Biochemist: The target is the bacterial glycine cleavage system H protein: MMIDPDARYLKTHEWAKKDGNLIAVGLTAYAIEQLGDIVYLELPEVGRTLKQGDMFGVVESVKSASDMYAPVSGTVVQANAAACDNPDSLKQDPYGAGWLIKIDPSDIAELDGLMDAEAYRKFLETEA

The starting antibody Fv is: VH: EVTLKESGPALVKPTQTLTLTCTFSGFSRPFEFLRAGWIRQPPGKALEWLANIRSMNRKYYNPSLKNRLTISKDTSKNQVVLTMTNMDPVDTATYYCARTRKLRTDVWGQGTMVTVSS VL: DIQMTQSPSSLSASVGDRVTITCLASEDISDFLAWYQQKPGKAPKLLIYAADNLESGVPSRFSGSGSGTDYTLTISSLQPEDFATYYCQQLKSYPLTFGGGTKVEIK

The two are predicted to dock like this:
């Protein structure tokens, strides 16, 4: 199971990673595997303000839809239209090209409160 | 538990602009993430897809209607609005709004009959 | 545009019959196909999505099959409440086209 050592993680299986002054956000390789074939993504408009834990979008597979939650507070400055057009491509590069939004963070310290890669790996061992 | 209700005029004259409103209720996610579409059905004829709207203000139209259609969301009123210009008697139909997903159209309004005549 | 050719346009059947309705897409739609039932004066009701997935609350006598361009709706034992018009719709690409419909009538 691929886990990016440079990312931080939510229990809801989003990752957050510094990208210059921004925070890139996506779904973990584990989440993508559990969803199976992803057929659709709903992403927020650029300019949307988020608080940590806010729902920022929806990921849809054949049988289910799951909410995606913001790892940090801030303003959405980019949303990945290419991923919306070809959601199955997230399987190819979950932690790189598979980013979903980029946030201009309002409180960068929030990132330090998230699980690091080792904590996330241990968390996955408790998943059924 | 999501329900949709169409509202608008039952009768329009040829060349007039039709405006139809779809009001959503019973949804649990923020309205901005609800996807919607419009479908029509002339009396005794097949269903015809007209337009969809999704997040990020992305809009899709049936090209056979040549820029006669405009779809929009009003999040303050939980409404989706369809405007259709230059109405003609052949546009007489029942107009449905619906909640759309990628693989299905799972919730339909009851429909509203629109007659176009002098 | 993806054309959906639905056949037959109508059929007559008796209660208990096995009924089969076909949709042909003009190009591969990769199972992005839904089936709807419509009774007179009513809105359509979703039956099947993604070619073969039964919507919640739909009786198990309804099933979908097929792949690529060829798709089938089957009613294994027709019931009185199944006399209706049935539509397929492709959801692969815009415009999201419907088939012409199949009216199922009592014999």
């Amino acid at each position: 199971m691929m886990i990016d050592p440079d990312a931080r993680y939510l229990k809801t299986h989003e990752w957050a990673k510094k990208d210059g002054n921004l925070i890139a956000v996506g779904l973990t390789a584990y989440a993508i595997e559990q969803l199976g074939d992803i057929v659709y993504l709903e992403l927020p408009e650029v300019g949307r303000t988020l608080k940590q834990g806010d729902m920022f979008g929806v990921v849809e597979s054949v049988k289910s839809a799951s909410d995606m939650y913001a790892p940090v507070s801030g303003t959405v400055v980019q949303a990945n239209a290419a991923a919306c057009d070809n959601p199955d491509s997230l399987k190819q590069d979950p932690y790189g090209a598979g980013w979903l939004i980029k946030i201009d963070p309002s409180d960068i310290a929030e990132l330090d409160g998230l699980m690091d890669a080792e904590a996330y790996r241990k968390f996955l061992e408790t998943e059924a | 538990e999501v329900t949709l209700k169409e509202s608008g005029p039952a009768l329009v004259k040829p060349t007039q602009t039709l405006t139809l409103t779809c009001t959503f209720s019973g949804f649990s996610r923020p309205f901005e993430f609800l996807r919607a579409g419009w479908i029509r059905q002339p009396p005794g004829k097949a269903l015809e897809w007209l337009a969809n709207i999704r997040s990020m203000n992305r809009k899709y139209y049936n090209p056979s209607l040549k820029n006669r259609l405009t779809i929009s969301k009003d999040t303050s009123k939980n409404q989706v609005v369809l405007t259709m210009t230059n109405m003609d008697p052949v546009d007489t139909a029942t107009y449905y709004c619906a909640r759309t997903r990628k693989l299905r159209t799972d919730v339909w309004g009851q429909g509203t009959m629109v007659t176009v005549s002098s | 545009d993806i054309q959906m050719t639905q056949s037959p346009s109508s059929l007559s059947a008796s209660v208990g019959d096995r009924v089969t309705i076909t949709c042909l897409a003009s190009e591969d739609i990769s199972d992005f196909l839904a089936w709807y039932q419509q009774k007179p004066g009513k809105a359509p009701k979703l039956l099947i999505y993604a070619a073969d997935n039964l919507e919640s609350g739909v009786p198990s006598r309804f099933s979908g099959s097929g792949s690529g361009t060829d798709y089938t709706l089957t009613i294994s034992s027709l019931q009185p409440e199944d006399f209706a018009t049935y539509y397929c719709q492709q959801l692969k690409s815009y415009p999201l086209t419907f088939g012409g419909g199949t009216k199922v009538e009592i014999k």

Structural biologist: All structures and binding outcomes here are computed predictions, not laboratory measurements.

Biochemist: Numbering each chain sequentially, the first step pairs heavy-chain R29G with light-chain Y49L. What happens?

Structural biologist: Predicted binding is weaker. Heavy-chain R29, in CDR-H1, lies against target M55 and V58 and forms a salt bridge with D67, while light-chain framework Y49 only grazes target V62 and K63. The variant cannot be placed reliably. Glycine has no side chain to pair with an aspartate, but either change could be responsible.

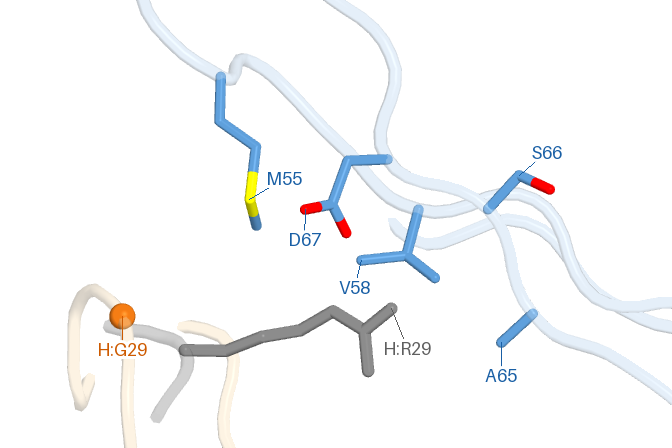
Heavy-chain R29G is overlaid on the parent pose, with the old side chain gray, the new residue orange, and target M55, V58 and D67 blue. Throughout, dashed lines are the polar contacts of just the one model drawn; the text follows the consensus of the predictions, so the two can differ.

Biochemist: What about heavy-chain F33M?

Structural biologist: It is predicted to bind worse. The CDR-H1 phenylalanine rests on target L43, M55, F56 and G57, whereas the methionine variant has no dependable pose. A flexible side chain may be a poor substitute for the ring in this arrangement.

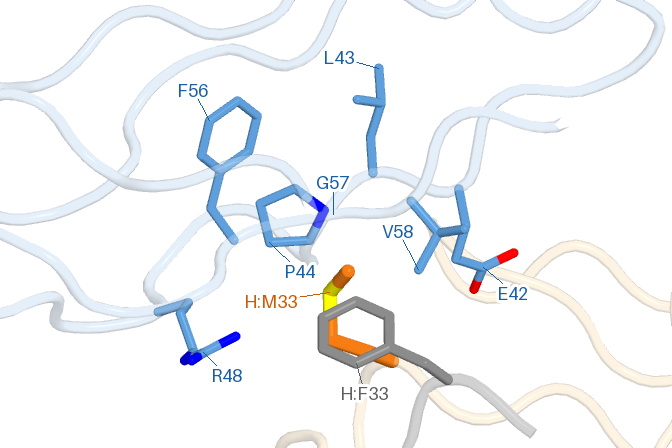
Heavy-chain F33M is shown with target L43, F56 and G57.

Biochemist: And heavy-chain R54H, in CDR-H2?

Structural biologist: Predicted binding is far stronger, and this becomes the parent sequence. The arginine packs against target Y40 and hydrogen-bonds to it, while histidine only brushes target E42. Heavy-chain R35 also loses its packing on both residues and its salt bridge to E42. These losses do not explain the gain, though a smaller, mostly neutral histidine may ease crowding of positive charges.

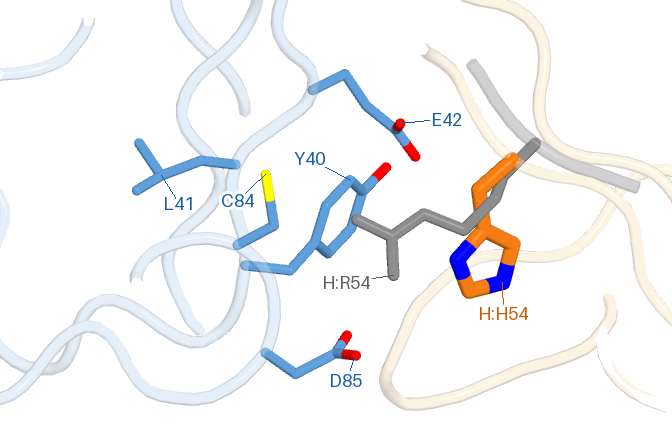
Heavy-chain R54H is shown with target Y40 and E42.

Biochemist: How does heavy-chain R35Y fare with light-chain Y49R?

Structural biologist: The pair is predicted to destabilize the complex greatly. Beforehand, heavy-chain R35 in CDR-H1 skims target Y40 and E42, and light-chain Y49 skims target V62 and K63. Afterward, no reliable pose emerges. Removing a positive charge near E42 or adding one near K63 could be unfavorable, but this step cannot separate the two.

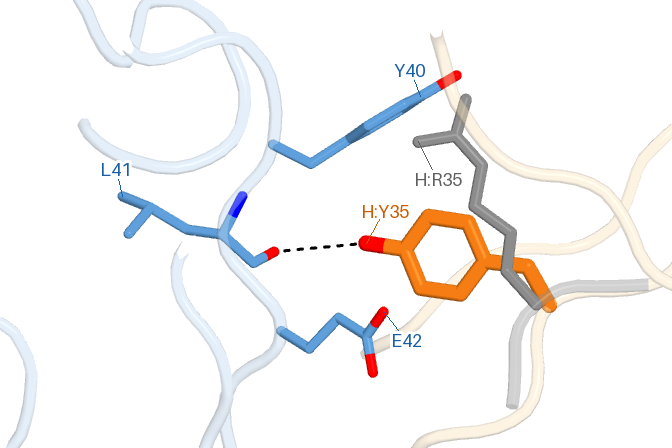
Heavy-chain R35Y appears beside target Y40, L41 and E42.

Biochemist: What does heavy-chain P30M do?

Structural biologist: It weakens predicted binding. The CDR-H1 proline touches target M55, but methionine finds no lasting partner and the pose shifts. Heavy-chain H54 and M56 gain contacts with target E42, while heavy-chain R29 leaves target V58 and heavy-chain F33 leaves target E42 and L43. Proline's rigidity may help position the loop in this parent sequence.

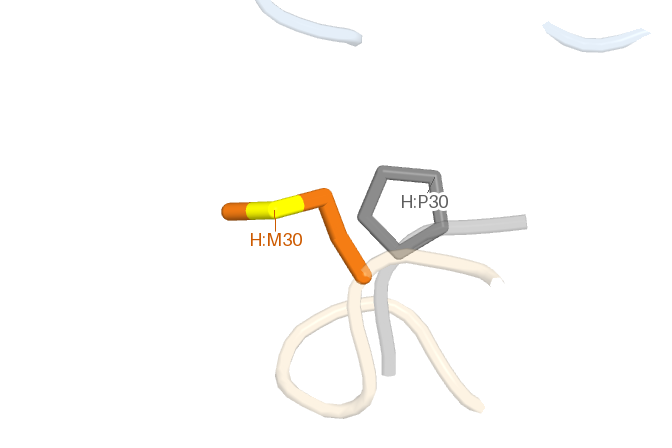
Heavy-chain P30M is shown with the old binder overlaid on the new pose and no target residue close enough to draw.

Biochemist: Next, heavy-chain R29K with L103G?

Structural biologist: That variant is predicted to bind far worse. In the parent sequence, heavy-chain R29 pairs with target D67, and L103 in CDR-H3 covers target V39 and V62. The variant's placement is uncertain. Lysine keeps the charge but lacks arginine's flat hydrogen-bonding group, and glycine removes a hydrophobic side chain, so either might hurt.

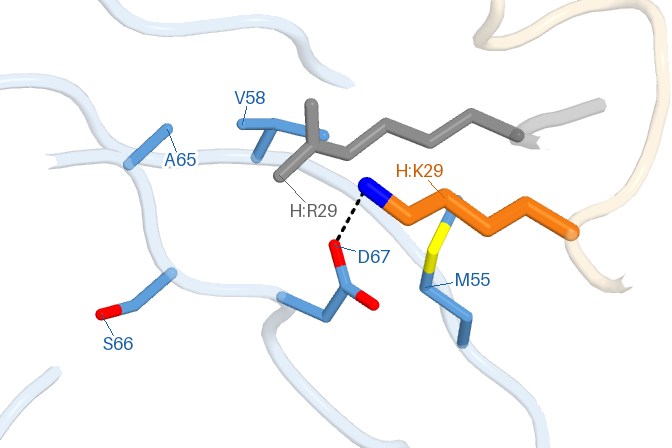
Heavy-chain R29K is shown with target M55, V58 and D67.

Biochemist: What happens with heavy-chain F33W?

Structural biologist: Predicted binding is weaker. Tryptophan stays on target E42, M55, F56 and G57, but trades L43 and P44 for V58. Heavy-chain R35 gains a salt bridge to target E60, while heavy-chain S55 loses hydrogen bonds to target E42 and the L43 backbone. The bigger ring may disturb how neighboring CDR-H2 sits.

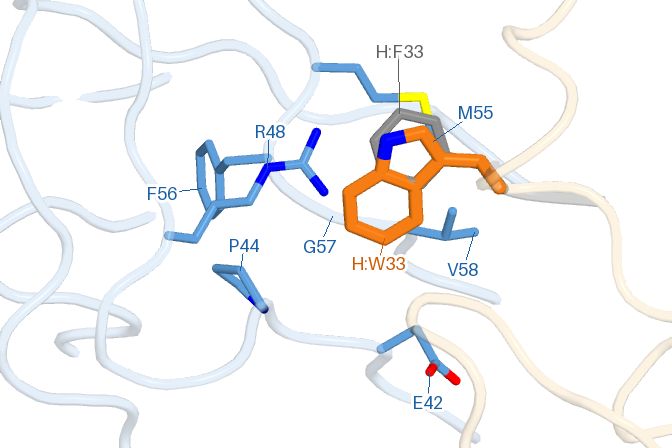
Heavy-chain F33W is shown in the new pose with target E42, M55, F56 and V58.

Biochemist: And heavy-chain R101K with L103T, both in CDR-H3?

Structural biologist: Together they are predicted to stabilize the complex, and both join the parent sequence. Lysine lies against target E60 as arginine does. Threonine only grazes target V39, E60 and V62, giving up leucine's packing on the valines. Meanwhile, heavy-chain R104 gains a hydrogen bond to the target V62 backbone, heavy-chain R35 meets target Y40, and light-chain F32 meets target V39. Smaller side chains may let these neighbors settle closer, though neither change can be credited alone.

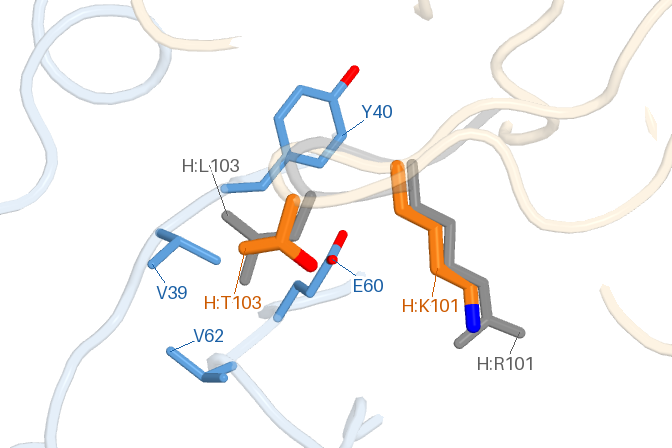
Heavy-chain L103T and R101K are shown with target V39, Y40, E60 and V62.

Biochemist: What about heavy-chain R29K with the reversal H54R?

Structural biologist: Predicted binding is much weaker, with no trustworthy pose. In the parent sequence, heavy-chain R29 contacts target M55, V58 and D67, and heavy-chain H54 now rests on target Y40. The result fits the earlier preference for histidine over arginine, but R29K may contribute too.

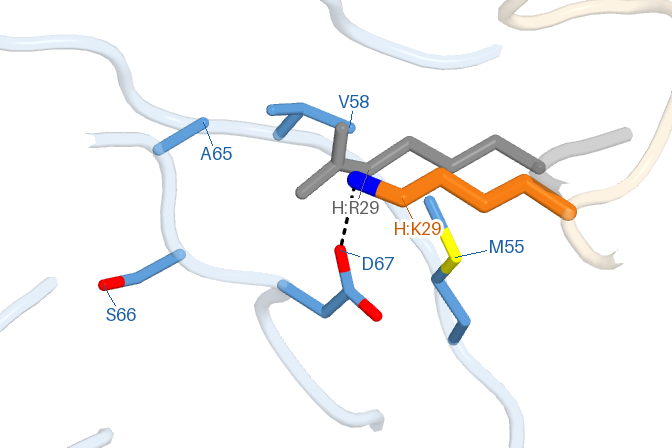
Heavy-chain R29K appears beside target M55, V58 and D67.

Biochemist: How does heavy-chain P30M fare in this parent sequence?

Structural biologist: Predicted binding is about the same, and the change is not kept. The contact with target M55 again disappears and the pose moves. Heavy-chain H54 and M56 gain contacts with target E42, while heavy-chain R29 loses packing and heavy-chain E32 loses its salt bridge to target R48. The trade seems to balance here, suggesting that proline's value depends on the surrounding sequence.

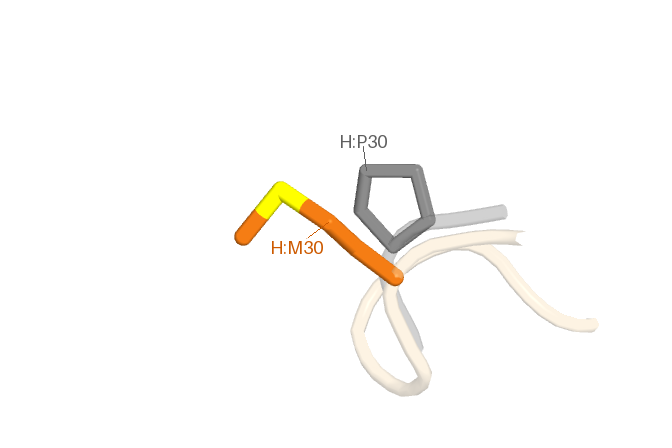
Heavy-chain P30M is shown in the new pose, with no target residue near enough to draw.

Biochemist: What comes of heavy-chain K102Y with light-chain Y49A?

Structural biologist: They are predicted to destabilize the complex severely. Heavy-chain K102 in CDR-H3 lies along target V39 and Y40, and light-chain Y49 now packs against target V62 and K63. The variant has no reliable placement. A bulky ring may not fit where the slender lysine does, or alanine may leave a gap.

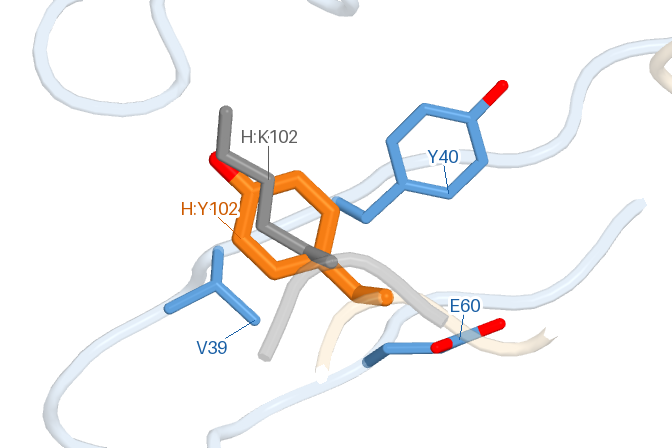
Heavy-chain K102Y is shown with target V39, Y40 and E60.

Biochemist: And heavy-chain R35F with H54V?

Structural biologist: This variant is predicted to bind far worse. Both original residues rest on target Y40. Phenylalanine keeps that contact and adds target E42, while valine hardly reaches Y40. Heavy-chain S55 loses its hydrogen bonds to target E42 and gains one to the target L41 backbone. Two nonpolar replacements plausibly make poor surroundings for the charged glutamate.

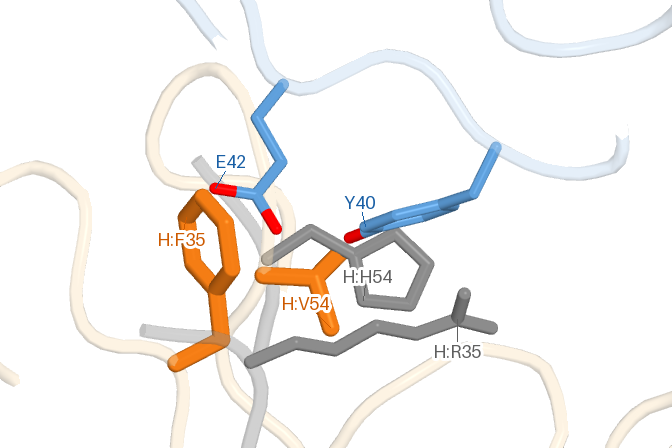
Heavy-chain R35F and H54V are shown with target Y40 and E42.

Biochemist: What about heavy-chain E32D with R104G?

Structural biologist: Predicted binding is far weaker. The shorter acid in CDR-H1 keeps the salt bridge to target R48, but glycine in CDR-H3 loses arginine's hydrogen bond to the target V62 backbone. That points toward R104G, which may also loosen the loop, although neither change is tested alone.

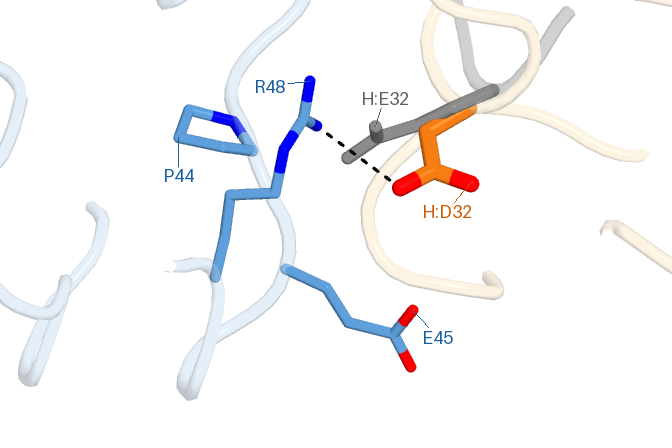
Heavy-chain E32D is shown with target P44, E45 and R48.

Biochemist: What does heavy-chain F33G do?

Structural biologist: It is predicted to bind better and is kept. The ring's packing on target E42, L43, P44, M55, F56 and G57 goes, and glycine only brushes target M55, V58 and D67. The pose shifts: heavy-chain R29 moves from target M55 and V58 to A65, heavy-chain E32 reaches target M55, and heavy-chain H54 reaches target E42. Heavy-chain M56 now covers most of the ring's former patch. Removing the side chain may permit a fit that methionine and tryptophan obstruct.

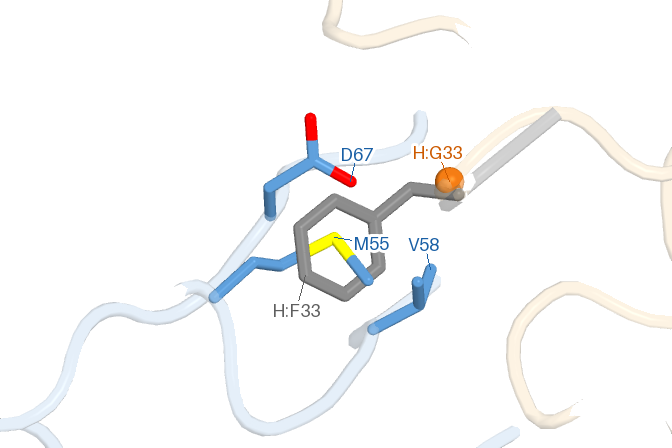
Heavy-chain F33G is shown in the new pose with target M55, V58 and D67.

Biochemist: Which design is best overall?

Structural biologist: The one carrying heavy-chain F33G, R54H, R101K and L103T, which has a confidently modelled interface and far stronger predicted binding than the start: VH: EVTLKESGPALVKPTQTLTLTCTFSGFSRPFEGLRAGWIRQPPGKALEWLANIHSMNRKYYNPSLKNRLTISKDTSKNQVVLTMTNMDPVDTATYYCARTKKTRTDVWGQGTMVTVSS VL: DIQMTQSPSSLSASVGDRVTITCLASEDISDFLAWYQQKPGKAPKLLIYAADNLESGVPSRFSGSGSGTDYTLTISSLQPEDFATYYCQQLKSYPLTFGGGTKVEIK

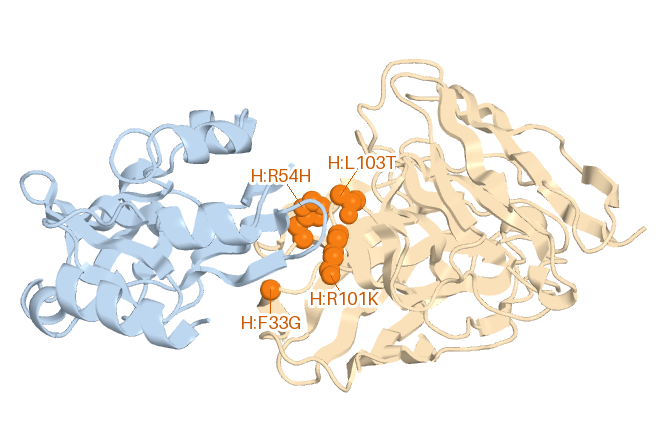
The final complex shows the target in pale blue, the binder in pale orange, and side chains that differ from the start as orange spheres.

Biochemist: So what does this target want from a binder?

Structural biologist: The predictions favor complementary charges, with heavy-chain R29, E32, R35 and R58 pairing with target D67, R48, E60 and E42, respectively. In CDR-H2, they favor polar H54 and S55 to hydrogen-bond with target Y40 and E42, and hydrophobic M56 to cover target P44, M55 and F56. Heavy-chain K102 and aromatic light-chain F32 pack against target V39. Heavy-chain T103 and R104 hydrogen-bond to the backbone around target V62, beside the light-chain Y49 ring.

They also favor glycine at heavy-chain position 33, and heavy-chain K101 together with T103. They disfavor methionine or tryptophan at heavy-chain 33, arginine at 54, and nonpolar residues at 35 and 54 together. Replacing heavy-chain R29, R35, K102 or R104, or light-chain Y49, looks risky too, though that evidence comes only from paired changes.